How does an antibody hold a surface where charged side chains and exposed backbone lie right beside greasy patches? Polar groups that give up water need new partners, while the hydrocarbon next door needs a snug cover. That is the problem posed by this site on an IS110 family transposase from an unclassified Mesorhizobium.

The target sequence, possibly a single domain: MGQIKSPLGIGIDTDKAVHIVMADYHSGDILSTTVVIADLRKRFPWFRQTDEELVGFIVRALDGRDIAVSFDHRGR

The starting antibody Fv: VH: QVQLQESGPGLVAPSQSLSITCTVSGFSLTDRGLNWVRQPPGKGLEWLGMILQKGDTFYNSALKSRLSISKDNSKSQVFLKMNSLHTDDTARYYCARAKNNFPDYWGQGTTLTVSS VL: DIVLTQSPASLSASVGETVTITCRASGNSYGMLAWYQQKQGKSPQLLVYSASRLEDGVPSRFSGSGSGTQYSLKINSLQPEDFGSYYCQHNVAHLSTFGGGTKLEIK

In silico complex, binder last:
């Protein structure tokens, strides 16, 4: 099993992947970056972005929702 | 039309407590969170805290021991309480609706003067 | 806590000029940064949120940019109604602070 490149970005487009993972979050929720990063790593194990880079995509995916972000990925 | 109106005591003595009410209309407190911000005369803006739709609260770390935010969704009201007032708490106090947790629509503010 | 340093503290410019105000964060703000305008005697107004998203009703001559620790607000073709104070604000880890402000005066 070699590294797989998606033909048009399904496995590469980090913005879309993050939106998929965050689809169940709503305004008023509290979001743990540790939890979301772990889910991203599980579902898209070929992602090479650092945790800090993934958090940047998470914040962009808030899309105006009042989701309080706990940046707990920094706690170790 | 989104409106926010702050109502408070105006003048309070040092060591007393402050209670300010924010009454909102044009949106539901179940749909949007709310921020509290103050501005001392001639100075910049200072974030005090916020309350999310489900009631979770977050506070300015320097002030958190003296602050309490609560709300009554059915009355469309959010309450700010601050204990142990000192003259440095003299400011205009604003409430503001949240968008992406940032203040988007602001009330006109209410002035609190803390003086002997 | 993240500290925001705005620069310049004050700025004078002529109508029609392009000005840039900067906001430097002491730690990564992840684009959780907003810009506000406050005219004398008025409540602040949201201009930009999430670093670069223009609030509805704000003229397109305003734009925000930046990431990480460096953010900017640009005002193209400055108009007389643009004078006032400008503030940046971050919202990281449910803790928020405002920058110290920039007073923009129109010559």
């Amino acid at each position: 099993m070699g590294q797989i490149k998606s033909p048009l970005g399904i496995g590469i487009d980090t913005d879309k992947a993050v939106h998929i993972v965050m689809a169940d979050y709503h305004s008023g929720d509290i979001l743990s970056t540790t939890v979301v990063i772990a889910d991203l790593r599980k579902r898209f194990p070929w992602f090479r972005q650092t945790d800090e880079e993934l958090v940047g995509f998470i914040v962009r995916a808030l899309d105006g929702r009042d989701i309080a972000v706990s940046f707990d990925h920094r706690g170790r | 039309q989104v409106q926010l109106q702050e109502s408070g005591p105006g003048l309070v003595a040092p060591s007393q407590s402050l209670s300010i009410t924010c009454t909102v209309s044009g949106f539901s407190l179940t749909d949007r969170g709310l921020n509290w911000v103050r501005q001392p005369p001639g100075k910049g803006l200072e974030w005090l805290g916020m309350i999310l739709q489900k009631g979770d609260t977050f506070y300015n770390s320097a002030l958190k021991s003296r602050l309490s935010i609560s709300k009554d969704n059915s009355k469309s009201q959010v309450f700010l309480k601050m204990n142990s007032l000192h003259t440095d708490d003299t400011a205009r106090y604003y409430c503001a609706r949240a968008k992406n947790n940032f203040p988007d629509y602001w009330g006109q503010g209410t002035t609190l003067t803390v003086s002997s | 806590d993240i500290v925001l340093t705005q620069s310049p503290a004050s700025l004078s410019a002529s109508v029609g000029e392009t000005v840039t105000i900067t906001c430097r964060a002491s730690g990564n703000s992840y684009g959780m940064l907003a810009w506000y305008q406050q005219k004398q005697g008025k409540s602040p107004q949201l201009l930009v949120y999430s670093a670069s998203r223009l609030e509805d009703g704000v003229p397109s001559r305003f734009s925000g940019s930046g990431s990480g620790t460096q953010y900017s607000l640009k005002i193209n073709s400055l108009q007389p109604e643009d004078f006032g104070s400008y503030y940046c604000q971050h919202n990281v880890a449910h803790l928020s602070t405002f920058g110290g402000g920039t007073k923009l005066e129109i010559k």

All structures and binding outcomes here are computed predictions, not assay results. Numbering is sequential along each chain; antibody residues carry VH or VL, and the rest belong to the target. Each variant is built on the template, the best design so far, and replaces it only if predicted to do better.

What does VH N101F + VL R53Q do to the interaction? VH Asn101 hydrogen-bonds to Asp66 and the Ile67 backbone, while VL Arg53 bonds to the Arg60 backbone and forms a salt bridge with Asp63. The predicted interaction loosens. The phenylalanine reaches Ala68 but drops the Ile67 bond, and the glutamine finds no lasting partner, so lost polar pairings are the likely cost.

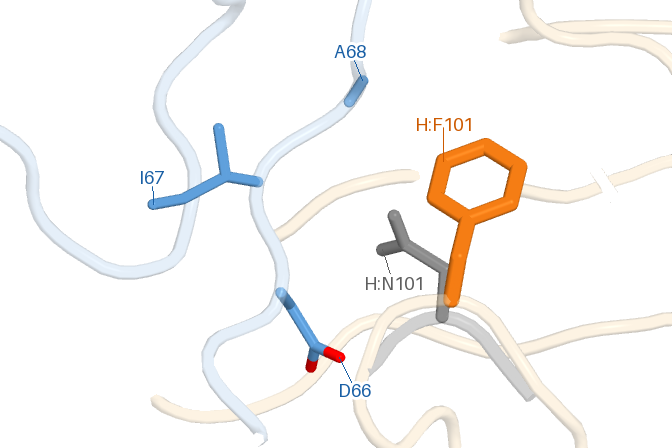
VH N101F near Asp66, Ile67 and Ala68, with the old side chain gray, the new one orange and target residues blue. Here and below, any dashes link polar atoms that lie close in one sampled model; some don't hold up in repeat predictions, and the text doesn't count them.

Tighter or looser after VH N100Y + VL Y30R? VH Asn100 hydrogen-bonds to Gly64 and Asp66; VL Tyr30 bonds to Glu52 and rests against Val55 and Phe71. Much looser, the prediction says, with no reliable pose. Two well-connected residues change together, so neither can be singled out.

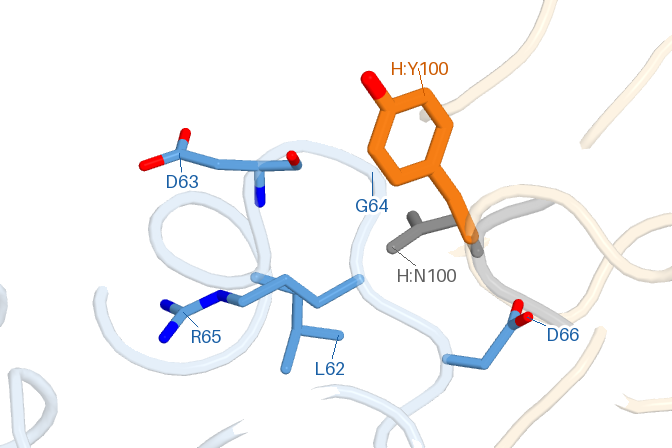
VH N100Y, overlaid on the template's pose, beside Gly64 and Asp66.

Does VH K54S + VH N100H compromise binding? VH Lys54 pairs with Asp29, and VH Asn100 holds the Gly64 backbone. Yes, predicted binding suffers, and the pose is uncertain. Serine cannot replace the positive charge, and histidine may fit the loop poorly.

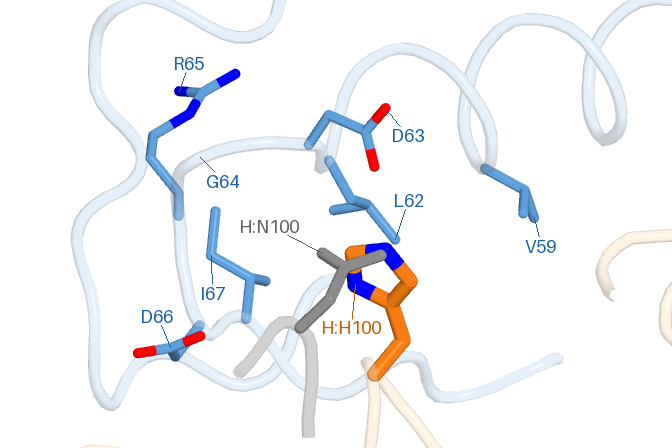
VH N100H beside Gly64, Arg65 and Asp66.

Would VL M32I + VL R53D help or hurt? VL Met32 lies against Val59 and Phe71, and VL Arg53 pairs with Asp63. It is predicted to hurt, leaving no trustworthy pose. Aspartate would face a like charge, and branched isoleucine may lack methionine's flexible reach.

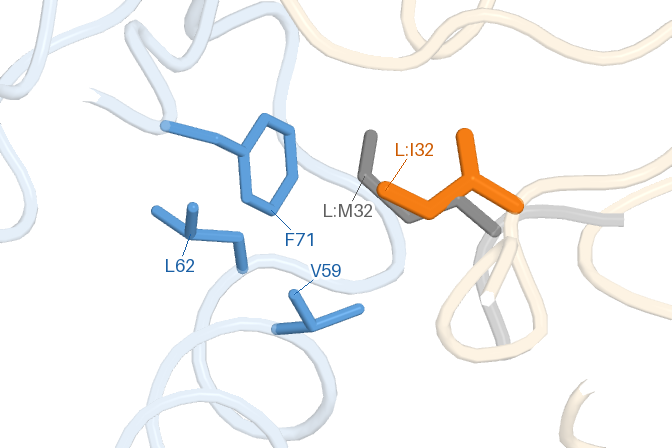
VL M32I near Val59, Leu62 and Phe71.

How does VH D56Q + VL Y30R affect the interaction? VH Asp56 touches Ile30, while VL Tyr30 spans Glu52, Val55 and Phe71. It weakens in the model, which cannot place the antibody confidently. Losing the tyrosine ring is a plausible cause, though the glutamine may contribute.

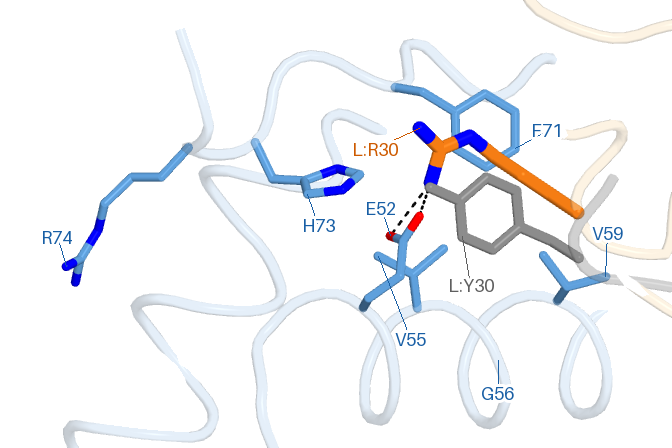
VL Y30R among Glu52, Val55 and Phe71.

Is binding tighter or looser with VH D31Y + VH N100S? VH Asp31 only grazes Ser27 and Asp66, whereas VH Asn100 grips Gly64. Predicted binding is looser. The tyrosine remains peripheral, and the serine bonds to the Arg65 backbone instead of Gly64. VH Gly33 also loses its bond to Asp66, suggesting a poorer seat on this loop.

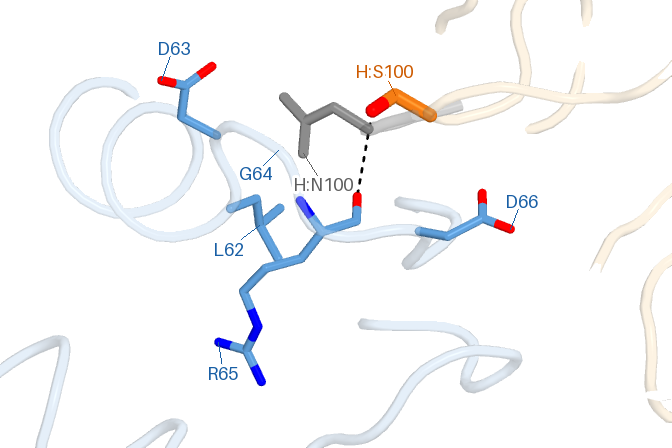
VH N100S beside Gly64, Arg65 and Asp66.

Is binding compromised by VH L52A + VL A93G? VH Leu52 brushes Ile30, Ala68 and their neighbors, and VL Ala93 lightly touches Val69, Phe71 and Arg74. Yes, severely in the prediction, and no dependable pose emerges. Such faint contacts hardly explain it, although glycine could make its loop floppier.

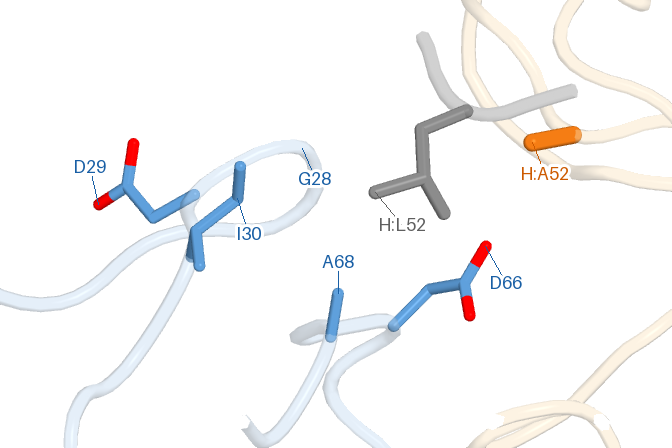
VH L52A near Ile30, Asp66 and Ala68.

Does VH N100R + VL A93G help or hurt? VH Asn100 bonds to Gly64 and Asp66, and VL Ala93 sits loosely by Phe71. It hurts the computed interaction. The arginine gains a salt bridge to Asp63 and a bond to the Leu62 backbone, but the Gly64 bonds go, as do hydrogen bonds from VH Gly33 and VH Gln53. The new pairings apparently fail to cover the losses.

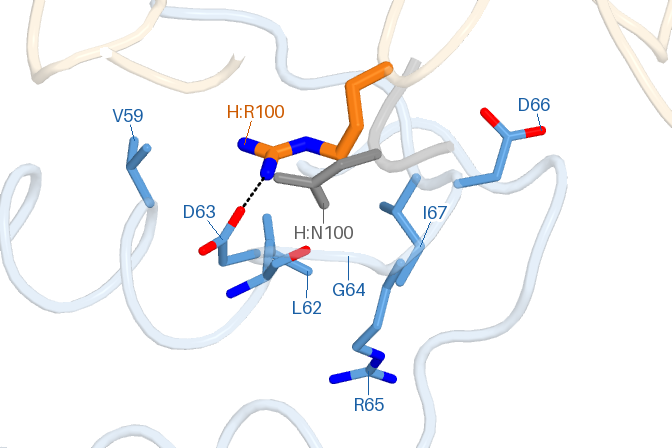
VH N100R near Leu62, Asp63 and Asp66.

What happens with VH K99R + VH N101D? VH Lys99 skims Gly64 and Asp66, while VH Asn101 bonds to Asp66 and Ile67. The predicted interaction loosens sharply, with no credible pose. Aspartate lacks asparagine's hydrogen-bond-donating amide and probably puts negative charge against Asp66.

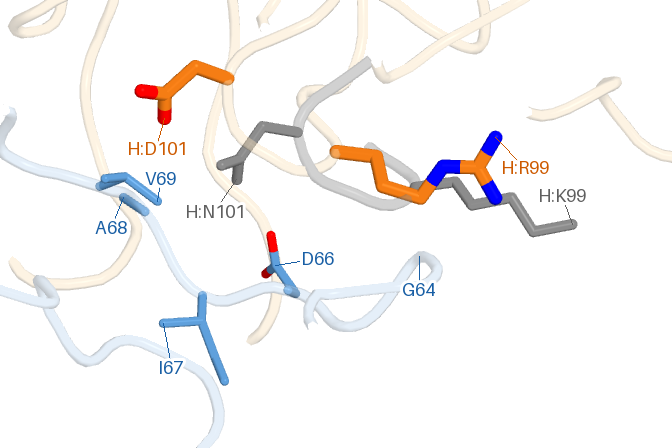
VH N101D + VH K99R around Gly64, Asp66 and Ile67.

Tighter or looser after VH F58L + VH N101D? VH Phe58 covers Ala68, and VH Asn101 sits against Asp66. Far looser by prediction, again without a settled pose. The recurring aspartate strengthens the suspicion of charge repulsion, though it is never tested alone.

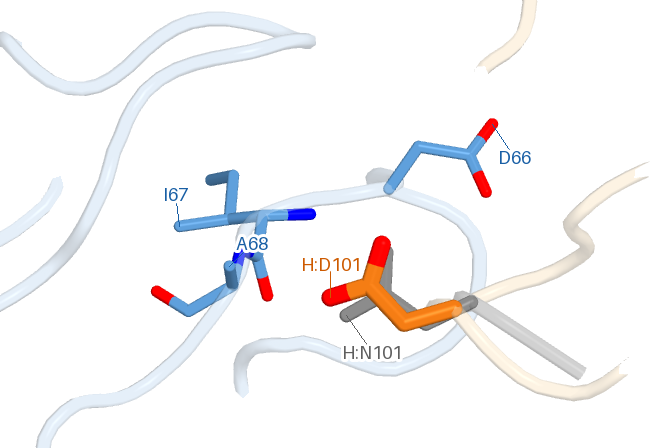
VH N101D beside Asp66, Ile67 and Ala68.

Does VH R32G + VH K54H compromise binding? VH Arg32 is at the fringe of Asp66, and VH Lys54 pairs with Asp29. Yes, modelled binding falls steeply and the pose is unresolved. Histidine is mostly neutral, so the pair likely strips two positive charges from beside an acidic surface.

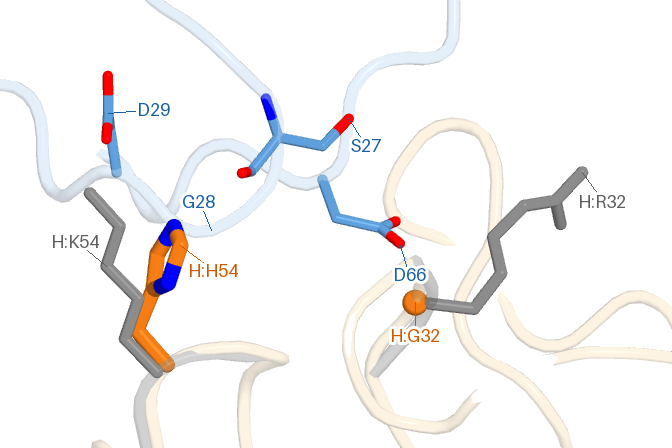
VH K54H + VH R32G, overlaid on the template's pose, near Asp29 and Asp66.

Would VH N100W + VL Y30W help or hurt? VH Asn100 nestles against Gly64, and VL Tyr30 bonds to Glu52. It is expected to hurt badly, and no convincing pose is found. Two bulky indoles may not fit where the original side chains do.

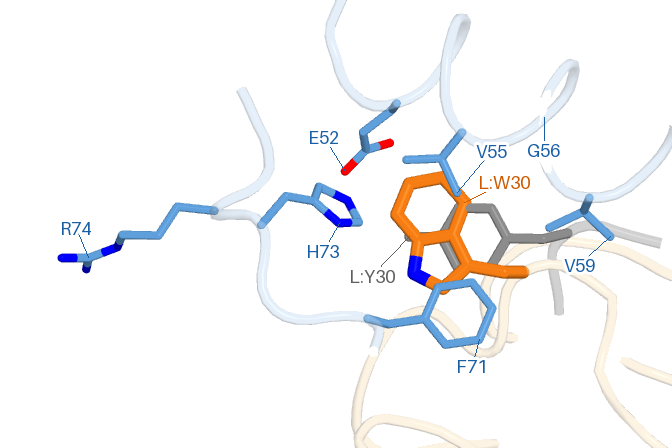
VL Y30W among Glu52, Val55 and Phe71.

What does VH A98G + VL Y30F do to the interaction? VH Ala98 scarcely meets Asp66, while VL Tyr30 offers Glu52 its hydroxyl. It loosens in the prediction. Phenylalanine keeps Val55 and Phe71 and adds His73, but loses Glu52, suggesting that the hydroxyl matters. The glycine may share the blame, since VH Gln53 also lets go of Asp66.

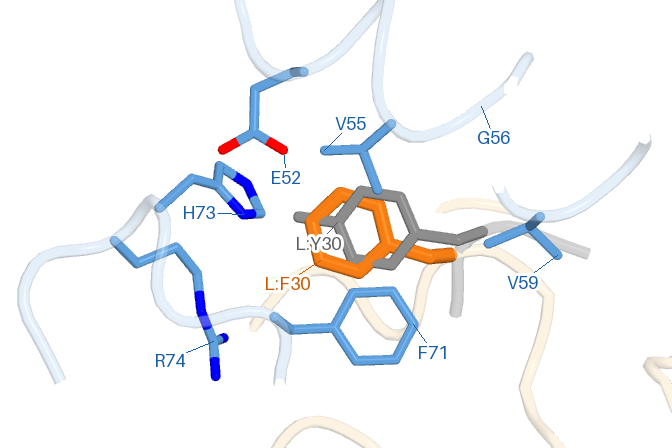
VL Y30F near Glu52, Phe71 and His73.

Tighter or looser with VH L52T + VL V92E? VH Leu52 makes only glancing contacts, and VL Val92 leans on Phe71. Tighter, by prediction, and this variant becomes the template. The glutamate keeps Phe71 and adds a salt bridge to Arg74, while VL Tyr30 gains His73 and Arg74. The threonine barely reaches Gly28, and several VH contacts lapse. The new charge pair is a plausible benefit, though neither substitution is isolated.

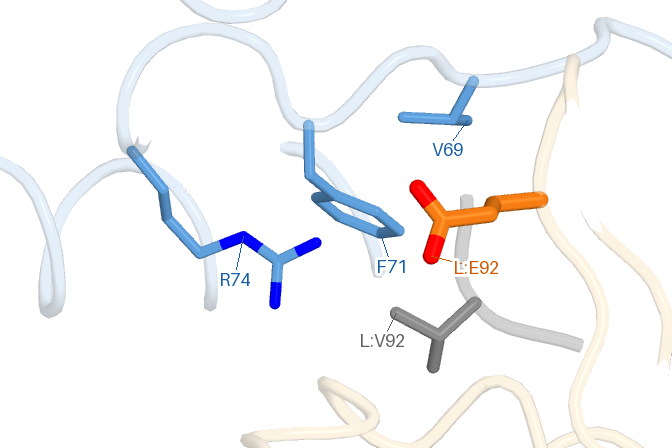
VL V92E beside Val69, Phe71 and Arg74.

Does VH D56N + VL L95S compromise binding? VH Asp56 touches Ile30, and VL Leu95 has no stable contact. No, predicted binding improves, and both substitutions join the template. Asparagine keeps Ile30 and serine stays clear of the target, while VH Phe58 returns to Ala68 and VH Asn101 settles against Asp66. Removing a charge beside greasy Ile30 may help, but an indirect effect of the serine is also possible.

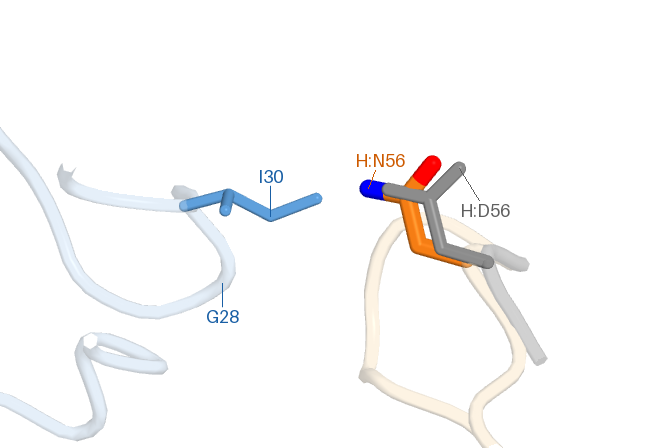
VH D56N near Gly28 and Ile30.

Would VH R32M + VH N100S help or hurt? VH Arg32 grazes Asp66, and VH Asn100 now holds only Asp66, through its own backbone. The model says it hurts. Methionine finds no partner, serine barely engages, and neighboring VH Asn101 loses Asp66 too. The loop's position may depend on side chains that make few contacts themselves.

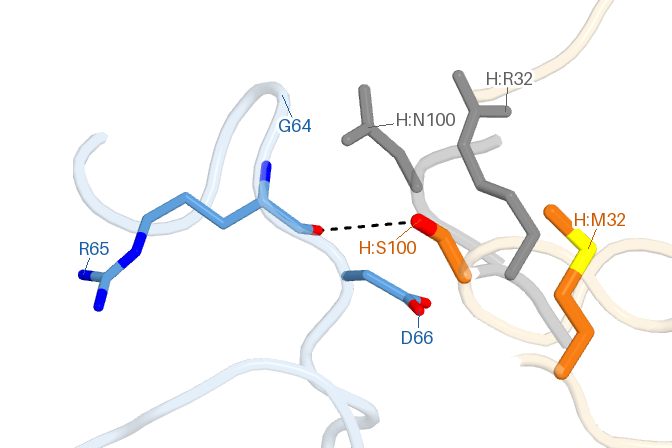
VH N100S + VH R32M around Gly64, Arg65 and Asp66.

How does VH K54Y + VL G27E change the interaction? VH Lys54 touches Gly28 and pairs with Asp29; VL Gly27 has no regular contact. The computed interaction weakens. The glutamate forms salt bridges with Arg74 and Arg76, but the tyrosine keeps only Gly28, and other VH contacts slip. Charge pairs at the edge seem a poor exchange for the one at Asp29.

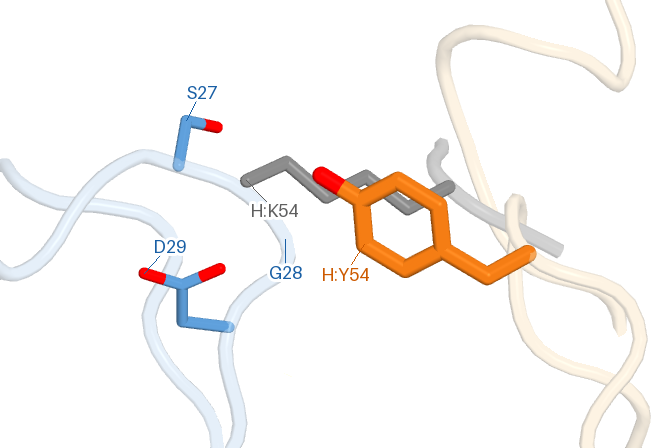
VH K54Y beside Ser27, Gly28 and Asp29.

Tighter or looser after VH K99M + VL Y30R? VH Lys99 brushes Asp66, while VL Tyr30 bonds to Glu52 and His73 and covers Val55 and Phe71. Much looser, as modelled. Methionine stays marginal, and arginine forms a salt bridge with Glu52 and keeps Phe71 but abandons Val55 and His73. A matching charge probably cannot replace the ring's fit, though losing the lysine near Asp66 may also count.

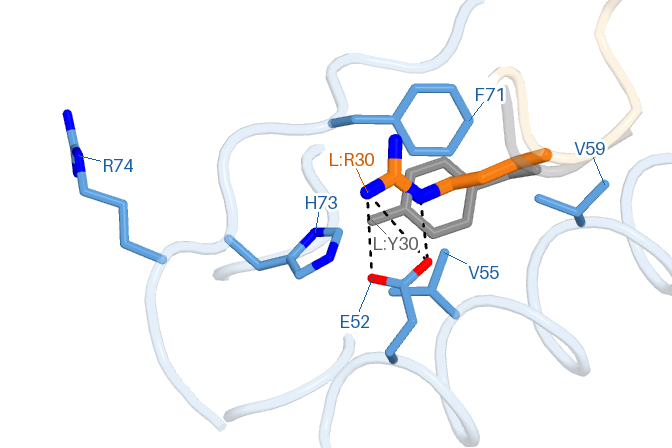
VL Y30R among Glu52, Val55, Phe71 and His73.

The best design carries VH L52T + VH D56N + VL V92E + VL L95S. Its predicted binding is far better than the starting antibody's, with moderate confidence in the interface. In this final model VL Glu92 still touches Phe71, but the Arg74 salt bridge is absent, so that explanation remains tentative.

Its sequence: VH: QVQLQESGPGLVAPSQSLSITCTVSGFSLTDRGLNWVRQPPGKGLEWLGMITQKGNTFYNSALKSRLSISKDNSKSQVFLKMNSLHTDDTARYYCARAKNNFPDYWGQGTTLTVSS VL: DIVLTQSPASLSASVGETVTITCRASGNSYGMLAWYQQKQGKSPQLLVYSASRLEDGVPSRFSGSGSGTQYSLKINSLQPEDFGSYYCQHNEAHSSTFGGGTKLEIK

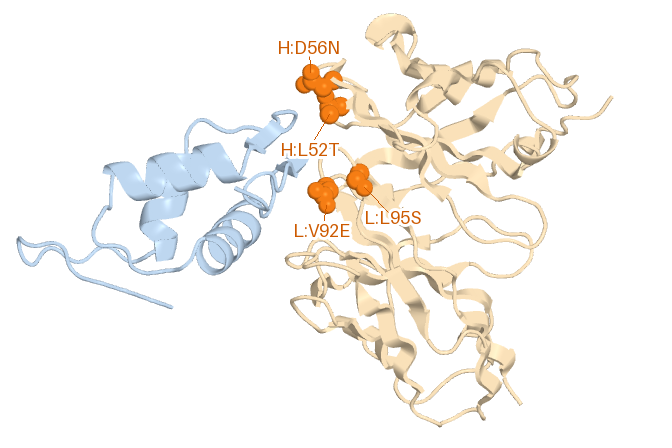
The final complex, with the target pale blue, the antibody pale orange and side chains that differ from the start as orange spheres.

What does this target want? With substitutions tested only in pairs, the lessons are inferences. The predictions favor compact asparagines at VH 100 and VH 101 along the Asp66 loop, and positive partners for the flanking acids: VH Lys54 for Asp29 and VL Arg53 for Asp63. On the greasy patch formed by Val55, Val59 and Phe71, they favor flexible VL Met32 and VL Tyr30, whose ring packs while its hydroxyl bonds. VH Phe58 covers Ile30 and Ala68, and VL Ala93 meets the Val69 strand backbone to backbone.

The modelled gains come with neutral asparagine at VH 56, glutamate at VL 92, and small polar residues at VH 52 and VL 95. The predictions argue against negative charge beside Asp63 or Asp66, glycine swaps in the binding loops, and trading a well-fitted side chain for extra bulk or a new salt bridge.